# Fitting an antibody to a polar patch on a YjdM domain

A surface rich in charged side chains and exposed backbone is awkward to grip, because a binder must replace the hydrogen bonds to water that it displaces. That was the problem posed by this site on a bacterial YjdM C-terminal domain-containing protein, approached here with an antibody Fv. All structures and binding outcomes below were predicted, not measured.

Target sequence: MAVVDVNGVELQSGDNIVVIKDLKLKGSKNSVKQGTKAKIRLTKNENEVECKLDKLGTVVLKTEFIRKA

Starting design: VH: EVQLLESGGGLVQPGGSLRLSCAASGFTFSRYPMSWVRQAPGKGLEWVSSIFPNPGSIYYADSVKGRFTISRDNSKNTLYLQMNSLRAEDTAVYYCARQAVISRSGKTTQVVWGQGTTVTVSS VL: QAVLTQPASLSASPGASASLTCTLRSGINVGDYMIYWYQQKPGSPPQYLLRYDSESLKQQGSGVPSRFSGSKDASANAGILLISGLQSEDEADYYCMILLDLLQVFGGGTKLTVL

Backbone model:
């Protein structure tokens, strides 16, 4: 099962991605801005990835909100 | 062979309703984002709505928000568009489309368009 | 104004090349977007041609001749569809598209005439 970005491009752990939409973190006043770059790690869930963001820690993003850089 | 076949178009009066269907075959329907794109007579392509595999990941053009509802039934491999409160400007051919996959290690798939179904909104 | 701008028409001779542009609105950088290209002949649905993000991230549609290719012109902020060795069957409408905030946005289309 391939994990894919918003354009259907296959993702792998260690890939760099760009967040394509401003995202509000659940239960927090913090957000992830469109244009944020990150390195990802795949999870068990094919519809999401995780990444470590400065000042936000580990965040889980739906794959439809990212594109491969 | 991947195929998409739209149905449910017709003639309807302003304020009326129609439900479009898109029967899909030849691929794992539940894994793909699906879209409706329309084309008014003599005009260009206009995106209407998309539905992603993730539950609740549904998006609409501003021109149809509140009037149109996209849905899918993965057990029937069918995409739907419920169109309510139809207006003359909704007159178009409606196409069903499937997103492609670019793979680095597996199978690459193509963007696929259906043949379209015609909706005419006229008094 | 419009997110994507395409010239309304373009003419070229058989055997020549046509360069079809898809210009993004100021503030939307072509480098950040995969550009999708579709061909549509009269009375037919659109057909997928190709998509282009970079030379390492692109896809030719199945059965689409290699004389169709995509690129980007960063200085013009535009996606480019190049059709070389023009043939009479290349006469069609051509649309570009990008995903902007998960919404599909189409250009207005270019009618290519092969004279």
């Amino acid at each position: 099962m391939a994990v894919v970005d918003v354009n259907g491009v296959e993702l792998q752990s260690g890939d760099n991605i760009v967040v394509i939409k401003d995202l509000k973190l659940k239960g927090s006043k913090n957000s992830v801005k469109q244009g944020t770059k990150a390195k990802i790690r795949l999870t068990k869930n094919e519809n999401e990835v995780e990444c470590k963001l400065d000042k936000l820690g580990t965040v889980v993003l739906k794959t439809e909100f990212i594109r491969k850089a | 062979e991947v195929q998409l076949l739209e149905s449910g178009g017709g003639l309807v009066q302003p304020g009326g309703s129609l439900r479009l269907s898109c029967a899909a075959s030849g691929f794992t329907f539940s894994r793909y984002p699906m879209s409706w794109v329309r084309q008014a007579p003599g005009k260009g392509l206009e995106w209407v709505s998309s539905i992603f595999p993730n539950p609740g990941s549904i998006y609409y053009a501003d021109s149809v928000k509140g009037r149109f509802t996209i849905s899918r039934d993965n057990s029937k491999n069918t995409l739907y568009l419920q169109m309510n409160s139809l207006r003359a400007e909704d007159t178009a051919v409606y196409y069903c489309a499937r997103q492609a996959v670019i793979s680095r290690s597996g199978k690459t798939t193509q963007v696929v368009w259906g043949q379209g179904t015609t909706v005419t909104v006229s008094s | 104004q419009a997110v994507l701008t395409q010239p309304a028409s373009l003419s070229a001779s058989p055997g020549a090349s046509a360069s079809l542009t898809c210009t993004l609105r100021s503030g939307i950088n072509v480098g950040d977007y995969m550009i999708y290209w579709y061909q549509q002949k009269p009375g037919s649905p659109p057909q997928y041609l190709l998509r282009y993000d970079s030379e390492s991230l692109k896809q030719q549609g199945s059965g689409v001749p290699s004389r169709f290719s995509g690129s980007k012109d960063a200085s013009a902020n535009a996606g480019i569809l190049l059709i070389s060795g023009l043939q009479s069957e290349d006469e069609a409408d051509y649309y570009c598209m990008i995903l902007l905030d998960l919404l599909q946005v189409f250009g207005g289309g270019t009618k290519l005439t092969v004279l």

Numbering is sequential along each chain, and binder residues are labelled VH or VL.

## VH p.Ser105Gly

In CDR-H3, VH Ser105 hydrogen-bonded to target Glu10 through its backbone and side chain. With p.Ser105Gly, the prediction was that the binder might well bind much as before. Glycine only grazed Glu10, but neighbouring loop residues probably held that glutamate well enough. The swap was not kept.

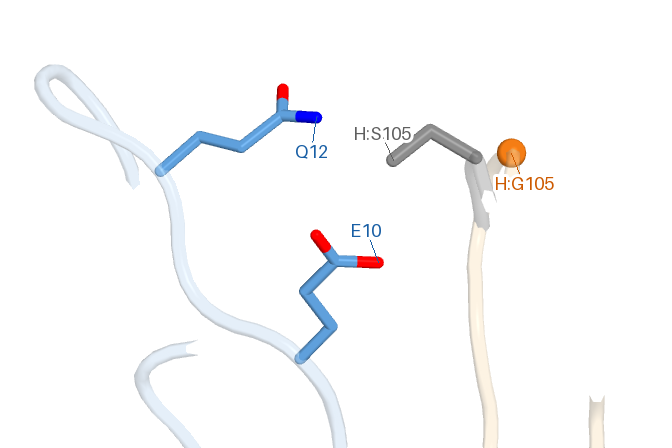
VH p.Ser105Gly near target Glu10 and Gln12, with the old side chain gray, the new residue orange and target residues blue. These views use one predicted model apiece and draw its polar contacts as dashes; some don't hold up in repeat predictions, and the text doesn't count them.

## VH p.Asn54Glu and VL p.Met34Ser

VH Asn54 rested against target Asn47, and VL Met34 against target Asn7. I'd call p.Asn54Glu with p.Met34Ser a heavy loser for predicted binding. No reliable complex emerged, and either the added charge or the shortened side chain could have been responsible.

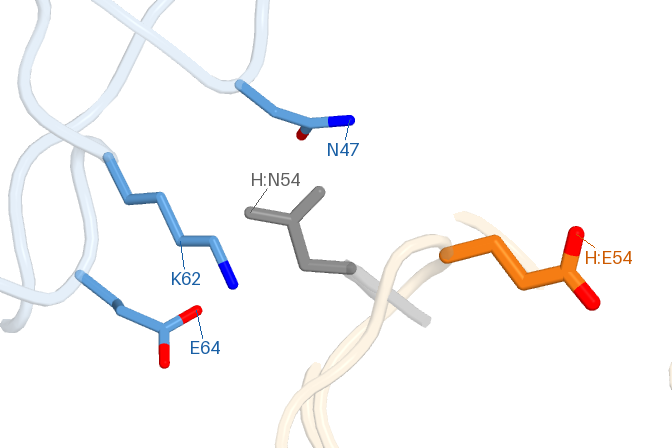
VH p.Asn54Glu overlaid on the earlier pose, with target Asn47, Lys62 and Glu64.

## VH p.Ser57Ala

In CDR-H2, VH Ser57 hydrogen-bonded to target Glu64. Carrying p.Ser57Ala, the binder was modelled to bind far worse than the best design so far and could not be placed with confidence. Alanine is serine without its hydroxyl, which suggested that this group mattered.

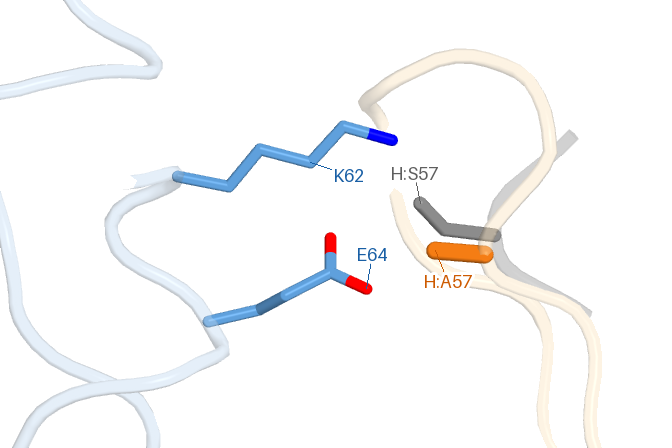
VH p.Ser57Ala overlaid on the earlier pose, with target Lys62 and Glu64.

## VL p.Met34Thr

This mutant changed only VL Met34, the CDR-L1 residue lying against target Asn7. With p.Met34Thr, the binder was expected to bind much less tightly. Its placement became uncertain, perhaps because short, branched threonine could not reproduce methionine's flexible reach.

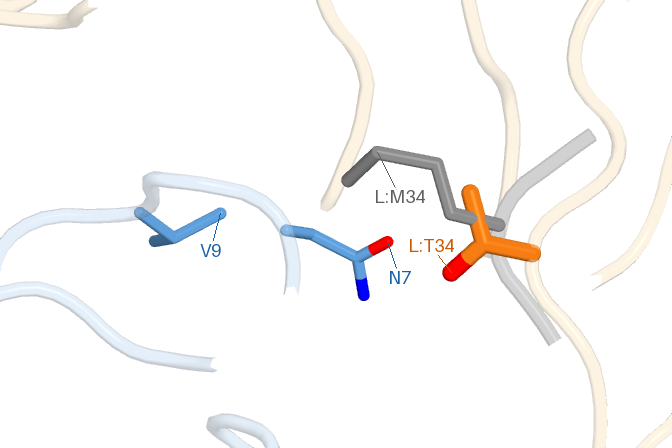
VL p.Met34Thr overlaid on the earlier pose, with target Asn7 and Val9.

## VH p.Ser57Asn

Here an amide replaced the VH Ser57 hydroxyl that bonded to target Glu64. The computed verdict on p.Ser57Asn was strongly detrimental, with no dependable binding geometry. Asparagine can also donate hydrogen bonds, so the donor's size and position probably counted too.

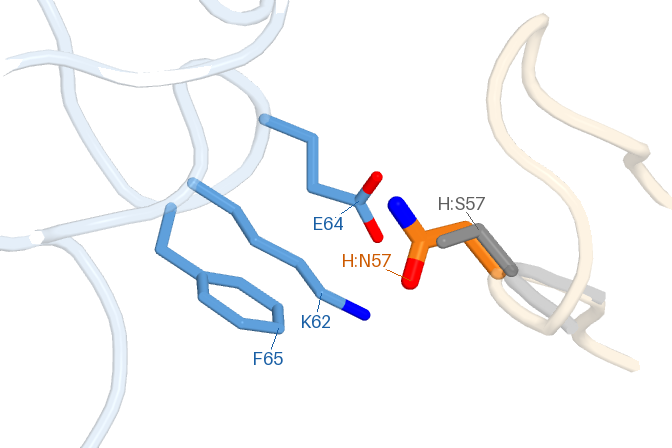
VH p.Ser57Asn overlaid on the earlier pose, with target Lys62, Glu64 and Phe65.

## VH p.Ser57Pro and VL p.Met34Val

These swaps replaced VH Ser57, partner of target Glu64, and VL Met34, partner of target Asn7. For predicted binding, the pair was very harmful and left no trustworthy complex. Proline lacks a hydroxyl and valine is short, so either could have contributed.

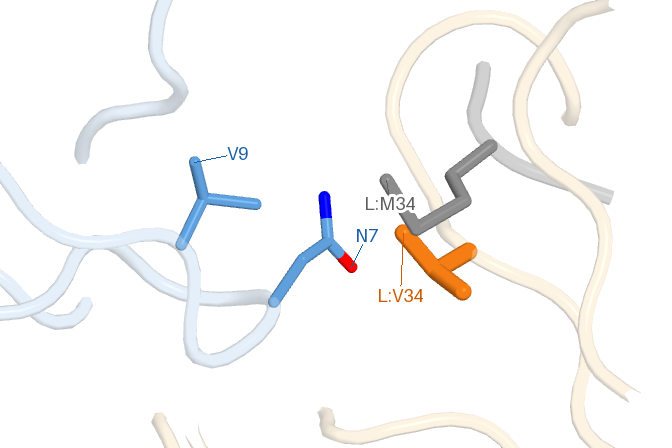
VL p.Met34Val with target Asn7 and Val9.

## VH p.Tyr59Asp and VH p.Gln99His

VH Tyr59 hydrogen-bonded to target Glu64, while VH Gln99 brushed target Val6 and Asn7. With both swaps, the model suggested, the binder might well bind about as before. Neither new residue kept a steady target contact, but the VH Ser57 backbone gained a hydrogen bond to Glu64, possibly compensating. The starting design stayed in place.

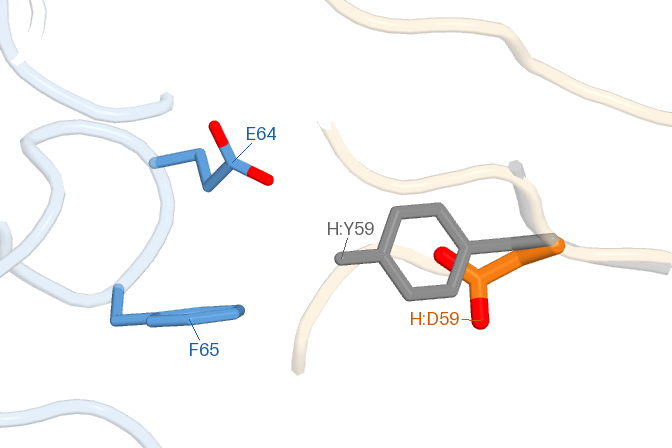
VH p.Tyr59Asp with target Glu64 and Phe65.

## VH p.Arg31Lys and VL p.Asp101Glu

VH Arg31 lay against target Met1 and formed a salt bridge with target Glu46. VL Asp101 skimmed target Ile20, Lys21 and Gln34. I'd call this pair a loser for predicted binding, by a wide margin. No convincing arrangement emerged although both charges were preserved, which pointed to side-chain shape at one or both positions.

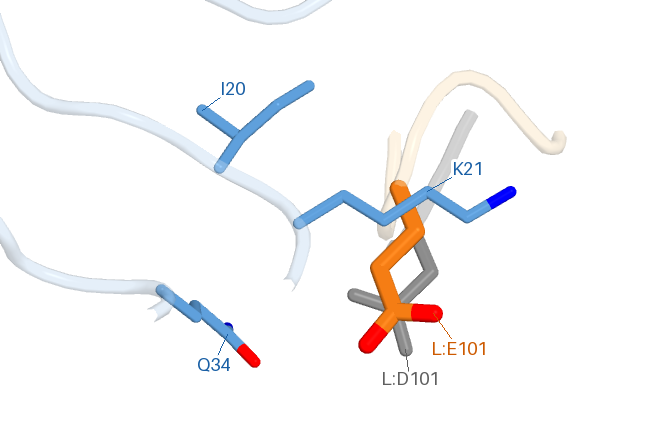
VL p.Asp101Glu overlaid on the earlier pose, with target Ile20, Lys21 and Gln34.

## VH p.Ser57Thr

This swap kept the hydroxyl that VH Ser57 offered target Glu64 and added a methyl group. Carrying p.Ser57Thr, the binder was predicted to bind far worse than the best design so far. Its position was unresolved, but the branch may have crowded the site or turned the hydroxyl away.

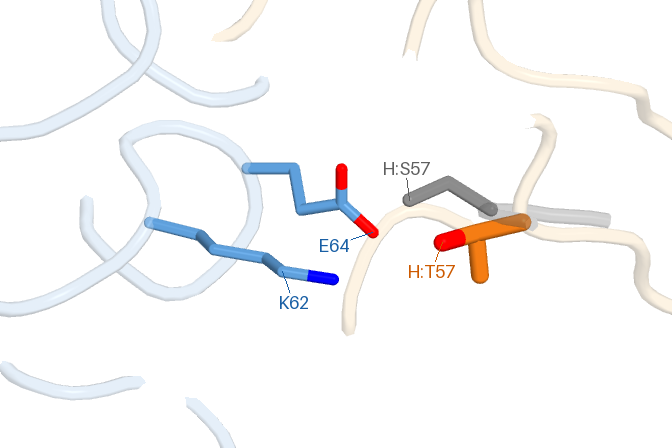
VH p.Ser57Thr overlaid on the earlier pose, with target Lys62 and Glu64.

## VH p.Ser57Ile and VL p.Asp53Ser

VH Ser57 bonded to target Glu64, whereas VL Asp53 scarcely reached target Lys68. With p.Ser57Ile and p.Asp53Ser, the binder was expected to bind far less tightly, and it found no reliable seat. Earlier mutants made the bulky isoleucine a suspect, though its effect was not isolated.

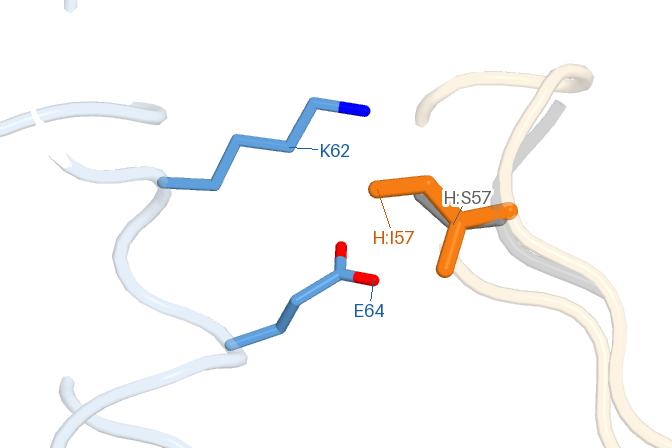
VH p.Ser57Ile overlaid on the earlier pose, with target Lys62 and Glu64.

## VH p.Arg104His

VH Arg104 formed a salt bridge with target Asp15, leaned on Gln12 and bonded through its backbone to Glu10. It also sat near the target's like-charged Lys68. The computed verdict on p.Arg104His was severely detrimental, with no well-defined complex. Shorter, mostly neutral histidine probably could not maintain the bridge, outweighing any relief from repulsion.

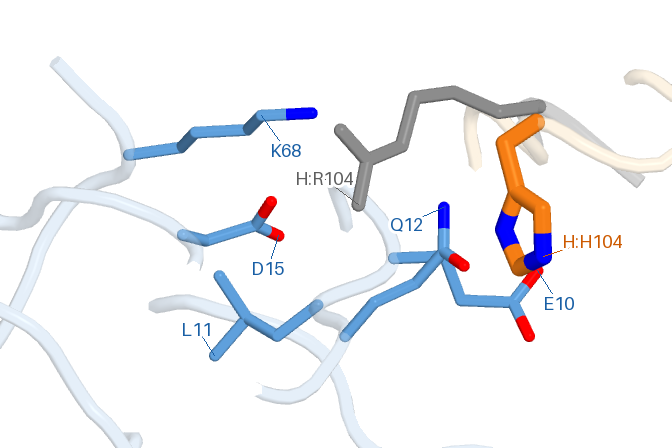
VH p.Arg104His with target Glu10, Leu11, Gln12, Asp15 and Lys68.

## VL p.Arg51Tyr

VL Arg51, a framework residue, hydrogen-bonded to the backbone of target Asn7. For modelled binding, p.Arg51Tyr was very harmful. The complex was too uncertain to read, but a rigid ring seemed unlikely to put a donor where arginine had.

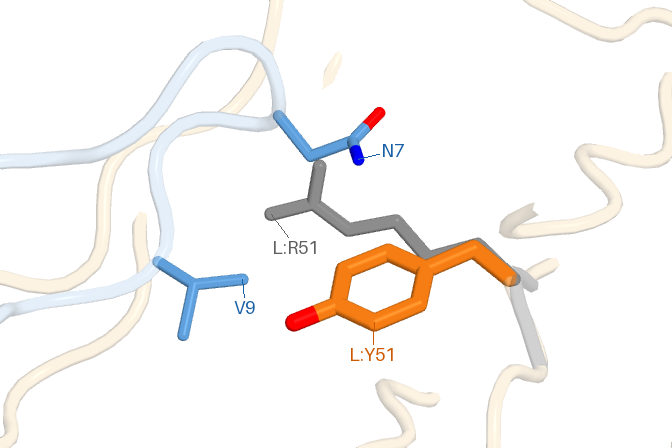
VL p.Arg51Tyr overlaid on the earlier pose, with target Asn7 and Val9.

## VH p.Asn54Gly

This swap removed the VH Asn54 side chain that rested on target Asn47. With p.Asn54Gly, the prediction was that the binder might well bind more avidly, and the mutant became the best design so far.

Glycine hardly met Asn47, but the VH Pro55 backbone gained a hydrogen bond to target Lys62, and VH Tyr32 settled against target Met1. Glycine's small size and backbone freedom may have let CDR-H2 sit more comfortably.

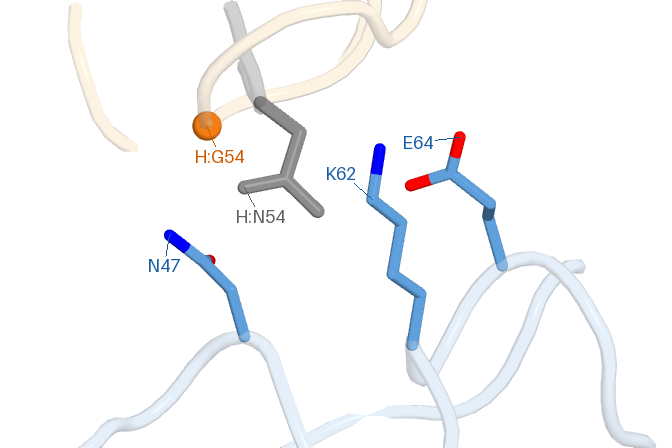
VH p.Asn54Gly with target Asn47, Lys62 and Glu64.

## VH p.Ala100Gly

In that design, VH Ala100 of CDR-H3 made only glancing contact with target Asn7 and Gly8. I'd call p.Ala100Gly a big winner for predicted binding, and it was carried forward alongside VH p.Asn54Gly.

Glycine touched the same residues just as lightly, and VL Leu102 lost its packing against target Val6. The contacts did not explain the gain, although eased loop strain was one possibility.

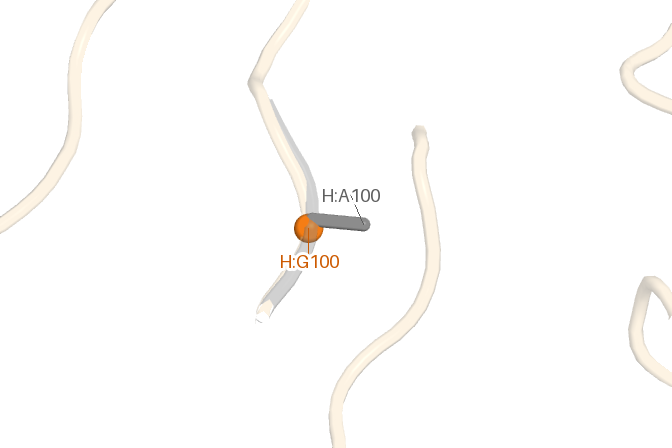
Close-up of VH p.Ala100Gly, with no target residue near enough to draw.

## VL p.Met34Glu and VL p.Asp101Glu

Glutamates replaced VL Met34, which lay against target Asn7, and VL Asp101, which grazed target Ile20, Lys21 and Gln34. Carrying both, the binder was computed to bind far worse than the best design so far and lacked a credible placement. Putting a charge into methionine's packing site was a plausible cause, but it was not tested alone.

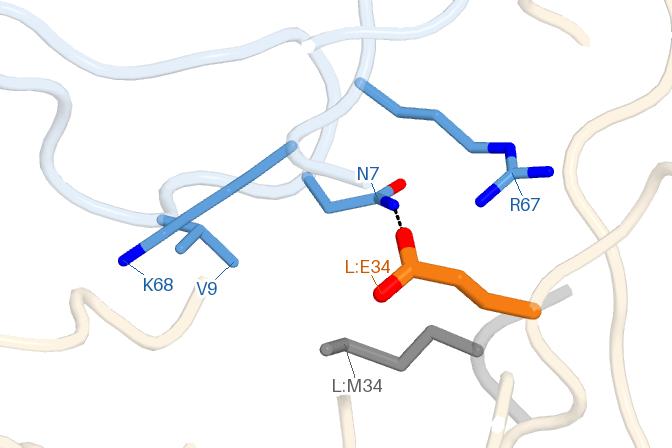
VL p.Met34Glu with target Asn7, Val9, Arg67 and Lys68.

## VL p.Leu99Ile and VL p.Asp101Glu

In CDR-L3, VL Leu99 pressed against target Val6 and Asn7, while VL Asp101 just reached target Ile20, Lys21 and Gln34. With p.Leu99Ile and p.Asp101Glu, the binder was expected to bind more tightly, and both swaps were kept.

Isoleucine only brushed Val6 and Asn7, while glutamate packed against Lys21. The longer acid may have suited that lysine, though no salt bridge appeared. Neither swap could take sole credit, especially as p.Asp101Glu had also featured in much poorer mutants.

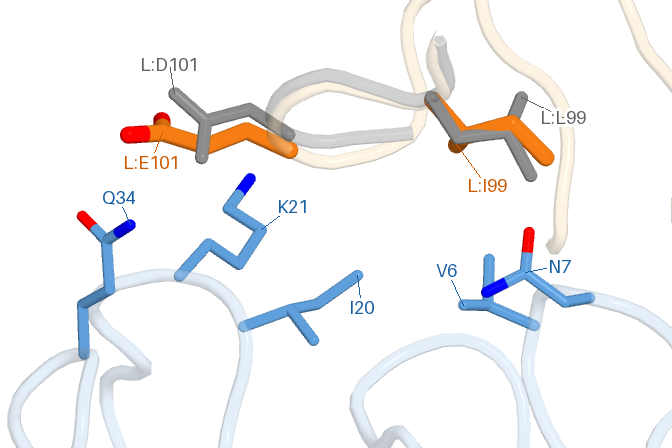
VL p.Leu99Ile and p.Asp101Glu with target Val6, Asn7, Ile20, Lys21 and Gln34.

## VL p.Met34Asn

VL Met34 still rested on target Asn7 in the updated design. The computed verdict on p.Met34Asn was detrimental, so methionine stayed.

Asparagine also packed against Asn7. Elsewhere, VH Arg104 gained a hydrogen bond to the backbone of target Glu10, and VH Ser103 lost its packing on that residue. As with threonine, a shorter, more polar side chain probably filled the space less well.

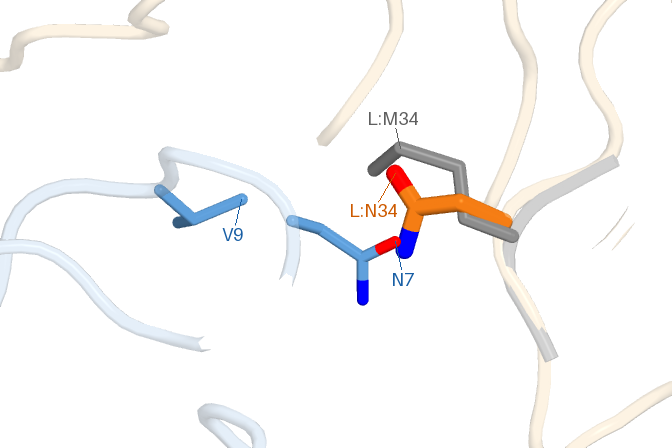
VL p.Met34Asn with target Asn7 and Val9.

## The resulting design

The overall best carried VH p.Asn54Gly and p.Ala100Gly with VL p.Leu99Ile and p.Asp101Glu. It was predicted to bind far better than the start, through a confidently modelled interface.

Final design: VH: EVQLLESGGGLVQPGGSLRLSCAASGFTFSRYPMSWVRQAPGKGLEWVSSIFPGPGSIYYADSVKGRFTISRDNSKNTLYLQMNSLRAEDTAVYYCARQGVISRSGKTTQVVWGQGTTVTVSS VL: QAVLTQPASLSASPGASASLTCTLRSGINVGDYMIYWYQQKPGSPPQYLLRYDSESLKQQGSGVPSRFSGSKDASANAGILLISGLQSEDEADYYCMIILELLQVFGGGTKLTVL

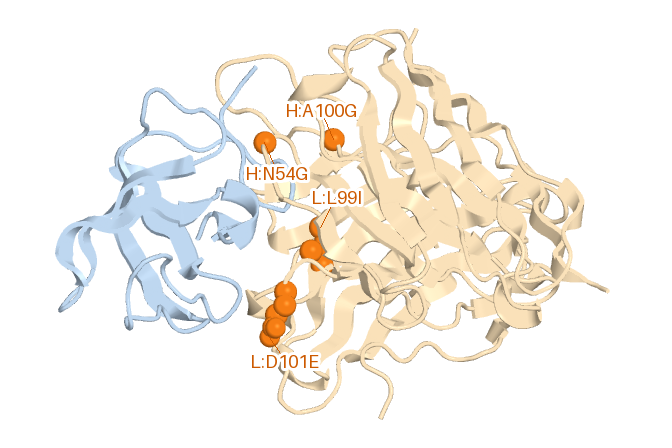
The whole final complex, with the target pale blue, the binder pale orange and side chains differing from the start as orange spheres.

## What this target wants from a binder

The predictions favored a CDR-H3 lying along the target's backbone, with VH Ile102 making main-chain hydrogen bonds to target Gly8 and Glu10. Target Asn7 was held by long, flexible VL Met34 and the hydrogen-bonding VL Tyr36 and Arg51. Nonpolar VH Phe52, VH Val101 and VL Leu57 covered the target's valines.

Complementary charges completed the interface: VH Arg104 met target Asp15, VH Arg31 met target Glu46, and VL Asp32 met target Arg67. Facing target Lys62 and Glu64, the predictions favored serine's small, unbranched side chain at VH 57. They also preferred glycine at VH 54 and 100, and VL Ile99 together with Glu101.

They argued against any tested replacement for VH Ser57, shorter or polar residues at VL 34, and the rings tried in place of VH Arg104 and VL Arg51. VH Ser105 and Tyr59 appeared more forgiving, so a modelled hydrogen bond alone did not reveal how much a residue mattered.